Interviewer: The starting design is a nanobody with this sequence: EVQLVESGGGLVKPGGSLRLSCAASGFTSPIYLMFWFRQAPGKEREFVSAITDGGFPVYADSVKGRFTISRDNAKNSLYLQMNSLRAEDTAVYYCVTLTREGLRSLEYWGQGTLVTVSS

Its target is 5-carboxymethyl-2-hydroxymuconate isomerase from Actinomycetota: MPHVIIEYSANVADHHDIDALVGVVHNAVVTNGIGPHGGVRTRAIVRNHYRVGDADPANAMIAVVARLGPGRDAQTKKVFIDEILDAAEAHTMGESDALDIAWSLEVQEIDAEFRVNRNHVATAMRDRGEH

Backbone model:
């Protein structure tokens, strides 16, 4: 059940395809294997009002939060952070170098008791023979 | 001194294959991203492929399914297997690396290797 949230300053979309970024991040999370494929939920949120560093127009931010269930060790989470962020950075550098992007990714662990996950997507994927 | 040396370029007919290599030396920080870029005559540099330290590949749409990137972290070497080559793949191919120094990414470029796809 990885919830992956990509928050970005609005100027990112001027030089980068946000839907493609969501796709690359999603595929990296699936390939890393930290959670089941049918549980991965990746989305992006634009920030139309932002200030990054000295507010130069080329300054941008892309911040990724991955919400995971507990129980993974530190090395597993560290490898996950690096792999996802590195894939995202590689993709965006391949599109344009017009912006100076402040990247971040952090893991937030979800309480094991105080969550509900009723995932009809995972069921539908199994019924289609998808993995 | 940081050096990136590309090799494996040459002349090949359409539909043929080439394997590019890049040897990286002189780096004091780990290389976390490695790239192939290319530049055709009269055009801007174009992204081809990238690979993370953990082996996750990214490809430009124009080469997906035809090119395969790989790296050997023990040797700091980067590879590009190019299959089903087309005339539009003709370009100088550059090896590019990123290292981290604190919060900065430092970018290094090789001198390039020429790939010509022609009848």

How does the nanobody sit?

Designer: Against target helices. All structures and binding changes here are predictions, not measurements. Numbering each chain sequentially, binder Tyr32, Leu33 and Phe35 in CDR1 cover target Asp86, Glu89, Ala90 and Met93. CDR2 reaches from target Asn27 across to Ala87 and His91, while CDR3 meets Asp86 and Met93.

Interviewer: How does Ser105→Tyr rank against the parent sequence, our best so far?

Designer: Below it, as predicted. Ser105 in CDR3 only grazes target Glu89, yet with tyrosine the binder has no reliable placement. The ring may lack room.

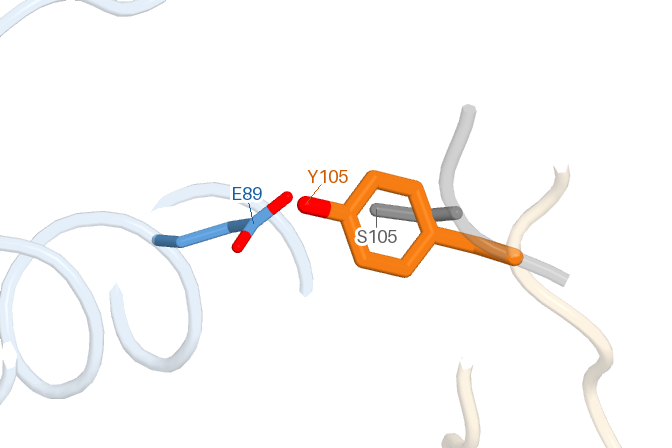
Ser105→Tyr near target Glu89, with the old side chain gray, the new one orange and target residues blue. Throughout, dashed lines are the polar contacts of just the one model drawn; a bond that most other predictions lack is treated as absent in the text.

Interviewer: Is Phe56→His an improvement or a regression?

Designer: A predicted regression. Phe56 in CDR2 rests against target Asn27, Ala28, Thr31 and Ala87. Histidine leaves the docking uncertain, perhaps being too polar for those methyl groups.

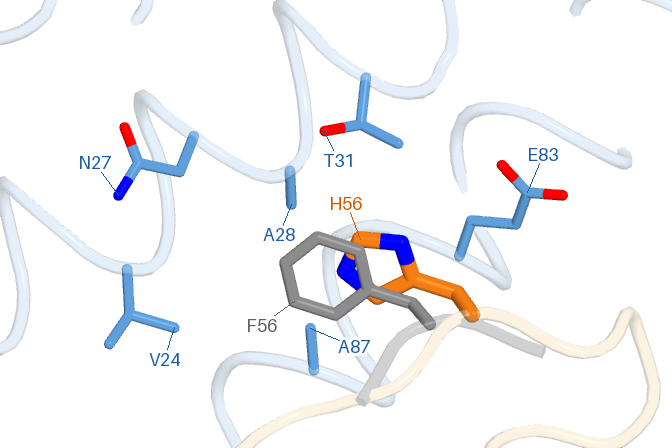
Phe56→His near target Asn27, Ala28, Thr31 and Ala87.

Interviewer: Can Leu33→Ile + Thr52→Asn + Phe56→Leu out-bind the parent sequence?

Designer: No, it is expected to fall short. Besides Phe56's contacts, this puts at stake Leu33's with target Asp86, Glu89 and Ala90, and Thr52's with Asp86 and Ala87. No clear arrangement emerges, and no single edit can be blamed.

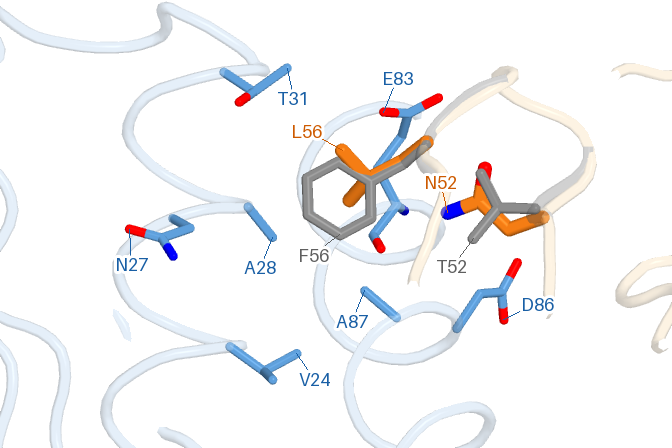
Phe56→Leu and Thr52→Asn, overlaid on the earlier pose near target Ala28, Asp86 and Ala87.

Interviewer: Where does Tyr32→Leu + Leu33→Asp + Phe56→Tyr rank?

Designer: Lower in the predictions, with its position unresolved. Losing Tyr32's hydrogen bond to target Glu89 could hurt, as could placing aspartate beside the target's acidic Asp86 and Glu89.

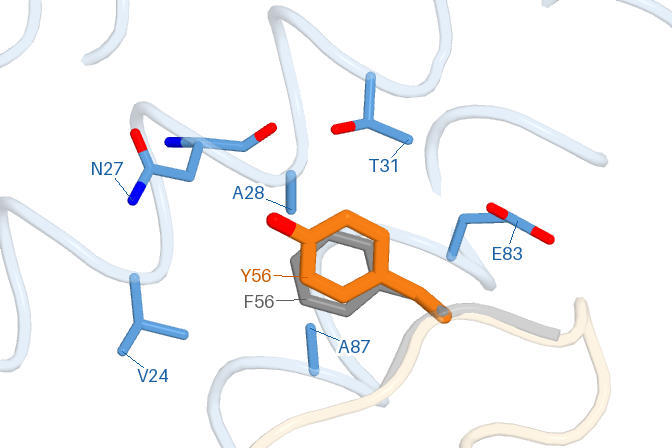
Phe56→Tyr, overlaid on the earlier pose near target Ala28, Thr31 and Ala87.

Interviewer: Does Arg100→Leu help or hurt?

Designer: Neither; predicted binding is about on par, so arginine stays. Its salt bridge from CDR3 to target Asp86 disappears, and leucine finds no lasting partner. The bridge seems dispensable here, though contacts also change elsewhere.

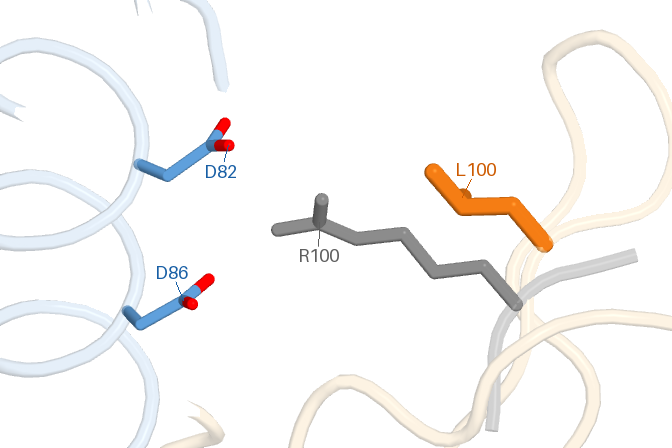
Arg100→Leu near target Asp82 and Asp86.

Interviewer: Can Gly54→Tyr beat the parent sequence?

Designer: No, it roughly ties in the predictions and is left out. Glycine in CDR2 just brushes target Glu83; tyrosine meets Val79, Asp82 and Glu83, hydrogen-bonding to Asp82. But binder Asp53 now lies near target Asp86, and repulsion may cancel the gain.

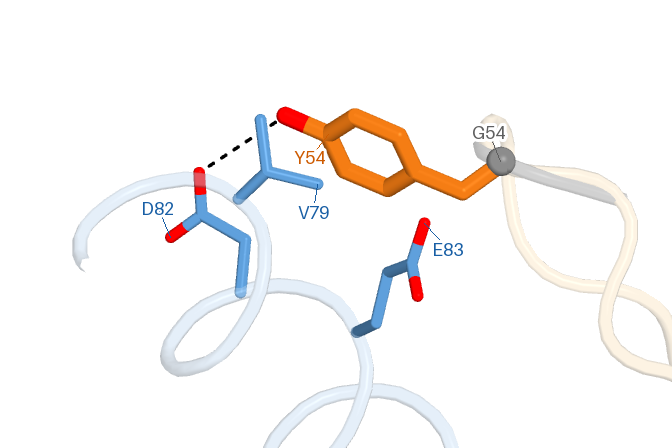
Gly54→Tyr near target Val79, Asp82 and Glu83.

Interviewer: How does Phe35→Tyr rank?

Designer: Below the parent sequence in predicted binding. Phe35 lies on target Ala90 and Met93, whereas the variant has no convincing fit. A hydroxyl may be costly to bury on that nonpolar patch.

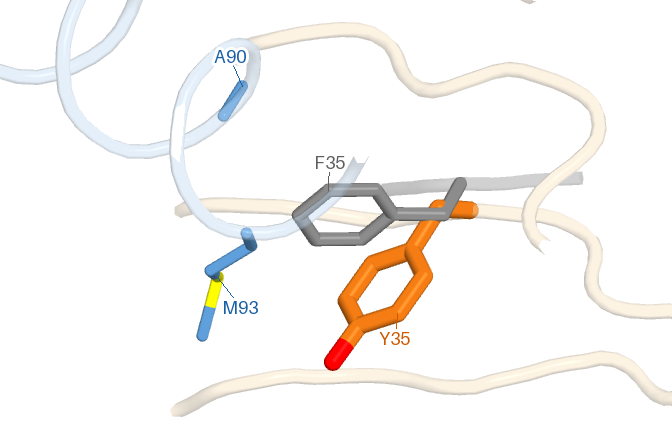
Phe35→Tyr near target Ala90 and Met93.

Interviewer: Is Arg100→Tyr a gain or a loss?

Designer: A computed loss. The bridge to target Asp86 goes and the placement becomes doubtful. Since leucine is tolerated, the ring's bulk or shape is a likelier cause than the missing charge.

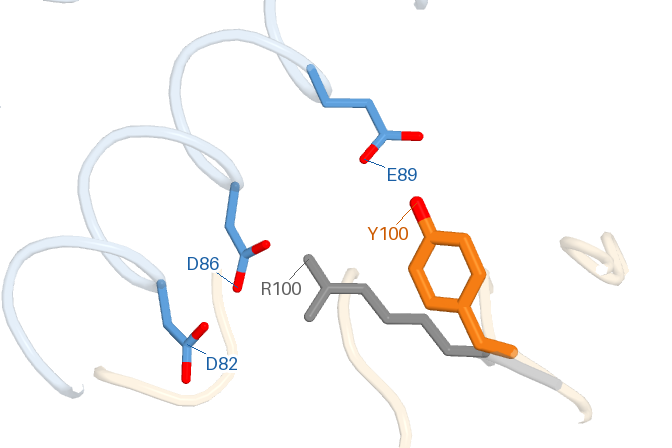
Arg100→Tyr, overlaid on the earlier pose near target Asp82, Asp86 and Glu89.

Interviewer: Can Val58→Thr out-bind the parent sequence?

Designer: No, it is predicted to trail, without a settled docking. Val58 in CDR2 leans on target His91. Threonine is similar in size, which points to its polarity as the problem.

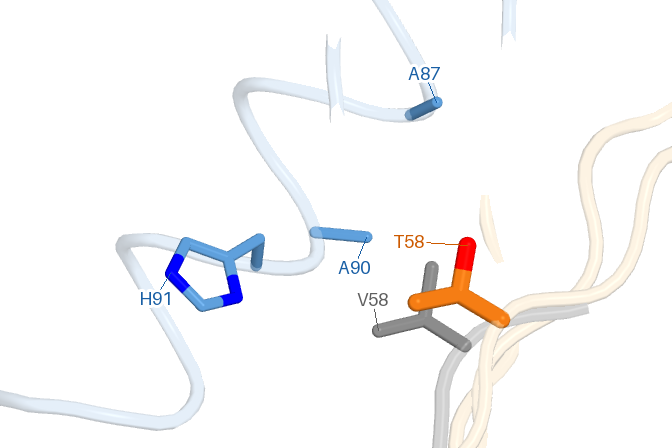
Val58→Thr near target Ala87, Ala90 and His91.

Interviewer: Where does Tyr32→Leu + Phe56→Val + Ser105→Thr stand?

Designer: Lower, as modelled. It gives up the binder's rings against target Glu89 and Ala28, which may matter, but there is no dependable structure and the edits' effects cannot be separated.

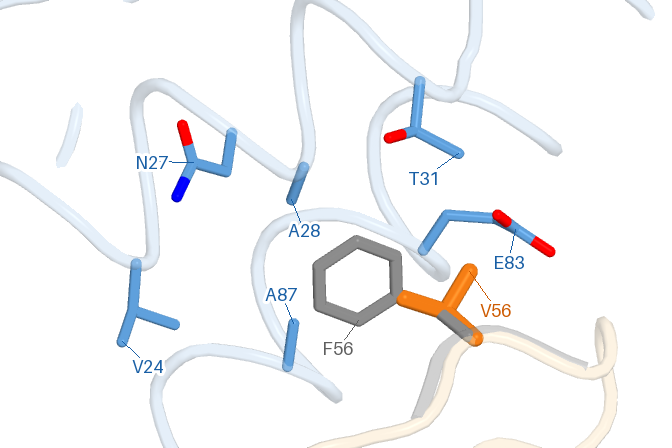
Phe56→Val, overlaid on the earlier pose near target Ala28, Thr31 and Ala87.

Interviewer: Is Phe56→Trp an improvement or a regression?

Designer: An expected regression, with the fit unclear. Tryptophan may be too large for phenylalanine's place between target Ala28 and Ala87. Together with histidine, it suggests that aromaticity alone is insufficient.

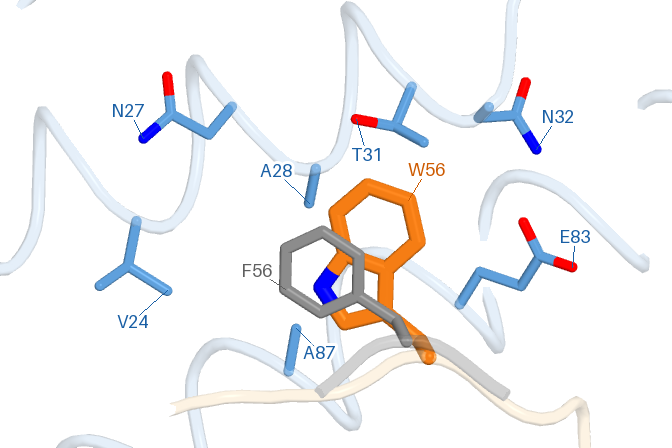
Phe56→Trp near target Ala28, Thr31, Asn32 and Ala87.

Interviewer: Can Thr52→Asn + Leu98→Tyr + Glu107→Ala beat the parent sequence?

Designer: Yes, by a large predicted margin, and it becomes the parent sequence. Where Thr52 touches target Asp86 and Ala87, Asn52 hydrogen-bonds to Asp86. In CDR3, Tyr98 keeps leucine's contact with target Met93 and adds Glu89, while Ala107 settles against Met93, which glutamate hardly reaches.

The binder also shifts, bringing framework Phe37 onto target Gly94 and Glu95, and framework Phe47 onto target Val24. Offering an acidic helix a hydrogen bond and less negative charge plausibly helps, but the credit belongs to the set.

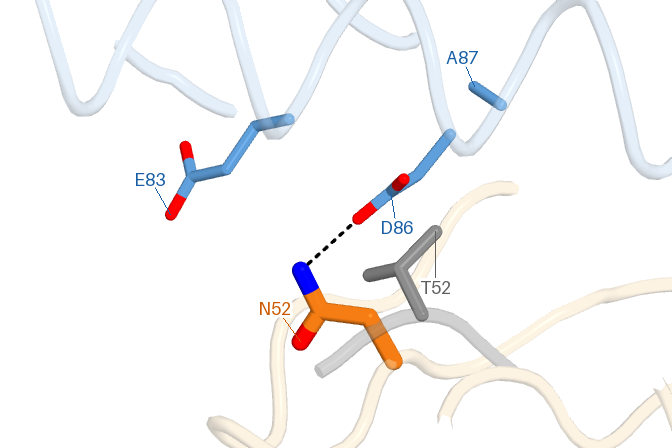
Thr52→Asn near target Glu83, Asp86 and Ala87.

Interviewer: How does Leu33→Ile + Phe56→Leu + Tyr98→Leu rank against that?

Designer: Far below, by prediction. Ile33 still meets target Asp86. However, Phe56 now spans target Ala28, Thr31, Asn32 and Glu83, and leucine retains only Glu83. Leu98 loses target Met93 and scarcely reaches Glu89. Reduced packing at either position could explain it.

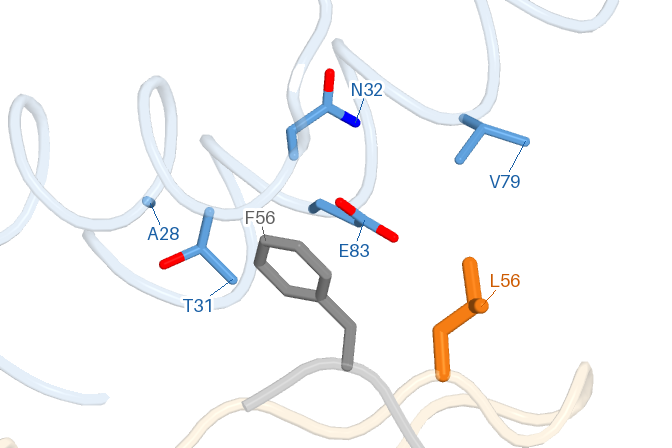
Phe56→Leu near target Ala28, Thr31, Asn32 and Glu83.

Interviewer: Is Ala50→Tyr + Val58→Leu + Tyr59→Thr, all in CDR2, a step forward or back?

Designer: A predicted step back. Ala50 skims target Ala90, whereas Tyr50 meets target Val24 and hydrogen-bonds to Asn27. Position 58 moves from target Val24, Ala28 and Ala87 to Ala20, Gly23 and Val24, and Tyr59's backbone hydrogen bond to target Asn27 vanishes. The added bulk may push the binder out of a better seat.

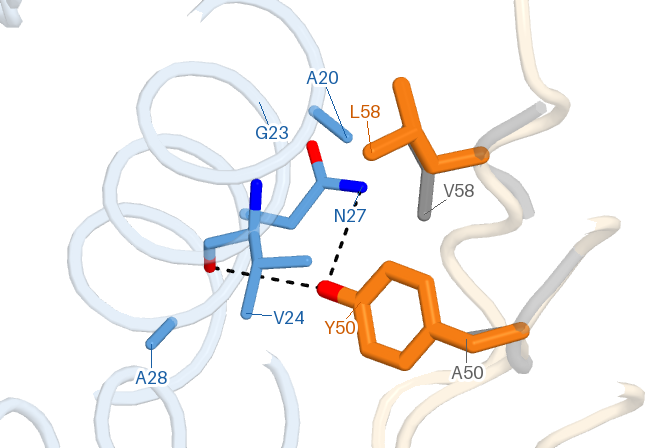
Val58→Leu and Ala50→Tyr near target Ala20, Val24 and Asn27, with the old binder overlaid on the new pose.

Interviewer: Can Asn52→Lys out-bind the parent sequence?

Designer: No, it is predicted to fall far short. Asparagine's hydrogen bond to target Asp86 is gone, and no credible docking remains. Lysine may be too long here, despite its complementary charge.

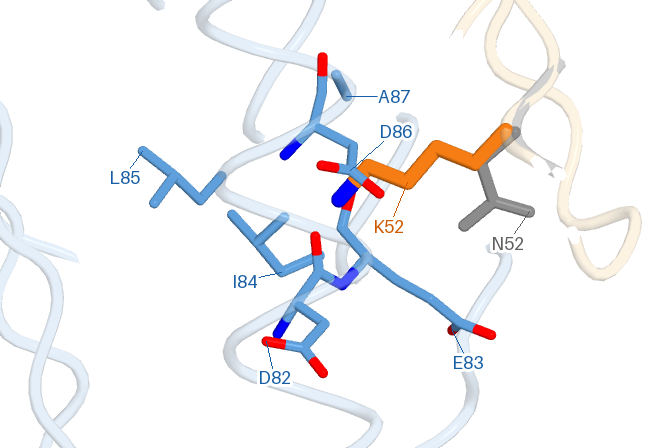
Asn52→Lys, overlaid on the earlier pose near target Glu83, Asp86 and Ala87.

Interviewer: Where does Ala107→Leu rank?

Designer: Higher in predicted binding, so it becomes the parent sequence. Both side chains touch target Met93; leucine probably covers more of that flexible, nonpolar residue.

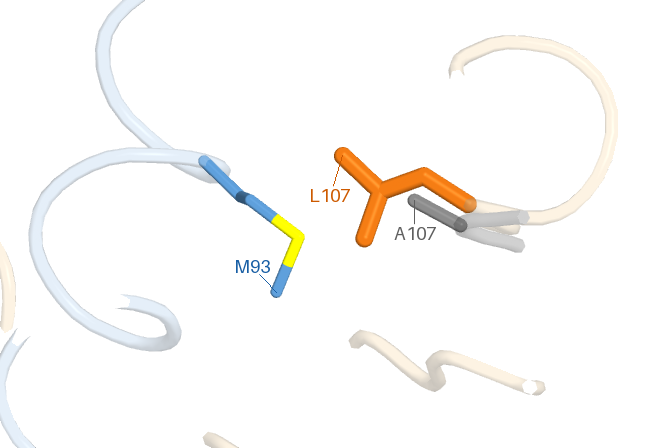
Ala107→Leu near target Met93.

Interviewer: Is Val58→Ser an improvement or a regression?

Designer: A large predicted regression. Valine nestles among target Val24, Asn27, Ala28 and Ala87, while serine only grazes Asn27. The binder shifts and its Asn52 loses the hydrogen bond to target Asp86, suggesting that valine steadies the wider interface.

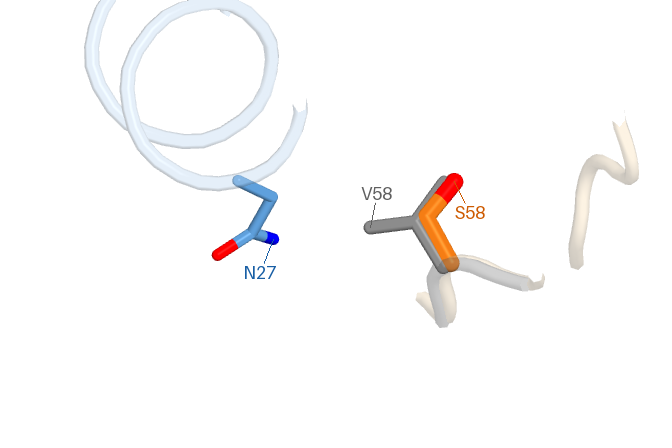
Val58→Ser near target Asn27, with the old binder overlaid on the new pose.

Interviewer: Which design is best across the rounds?

Designer: The one carrying Thr52→Asn + Leu98→Tyr + Glu107→Leu: EVQLVESGGGLVKPGGSLRLSCAASGFTSPIYLMFWFRQAPGKEREFVSAINDGGFPVYADSVKGRFTISRDNAKNSLYLQMNSLRAEDTAVYYCVTYTREGLRSLLYWGQGTLVTVSS

It is predicted to bind far better than the start, with moderate confidence in its interface.

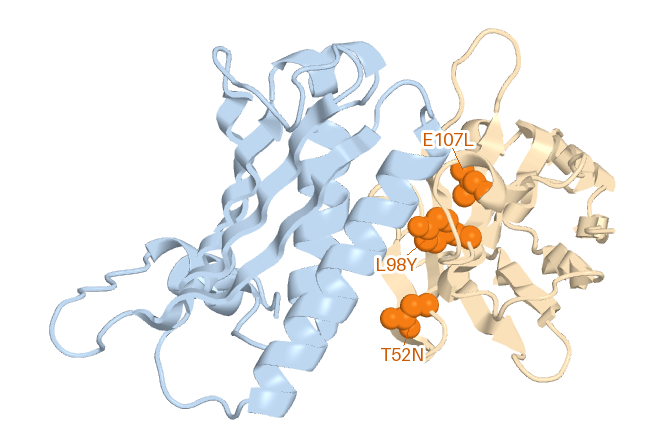
The final complex, with the target pale blue, the binder pale orange and side chains that differ from the start as orange spheres.

Interviewer: What does this target want from a binder?

Designer: The predictions favor well-fitted nonpolar side chains: binder Phe56 against target Ala28 and Thr31, Val58 between target Val24 and Ala87, Phe35 on target Ala90, and Leu107 on target Met93. They also favor Asn52's short amide at target Asp86 and Tyr98's ring at Met93, though Tyr98 is never assessed alone. Binder Tyr32, Leu33 and Arg100 also engage Asp86, and framework Phe37 and Phe47 cover target His91.

They argue against polar residues at binder position 58, replacing Phe56, lysine at 52, and tyrosine at 35, 100 or 105. Extra contacts, as with Tyr54, do not by themselves improve predicted binding.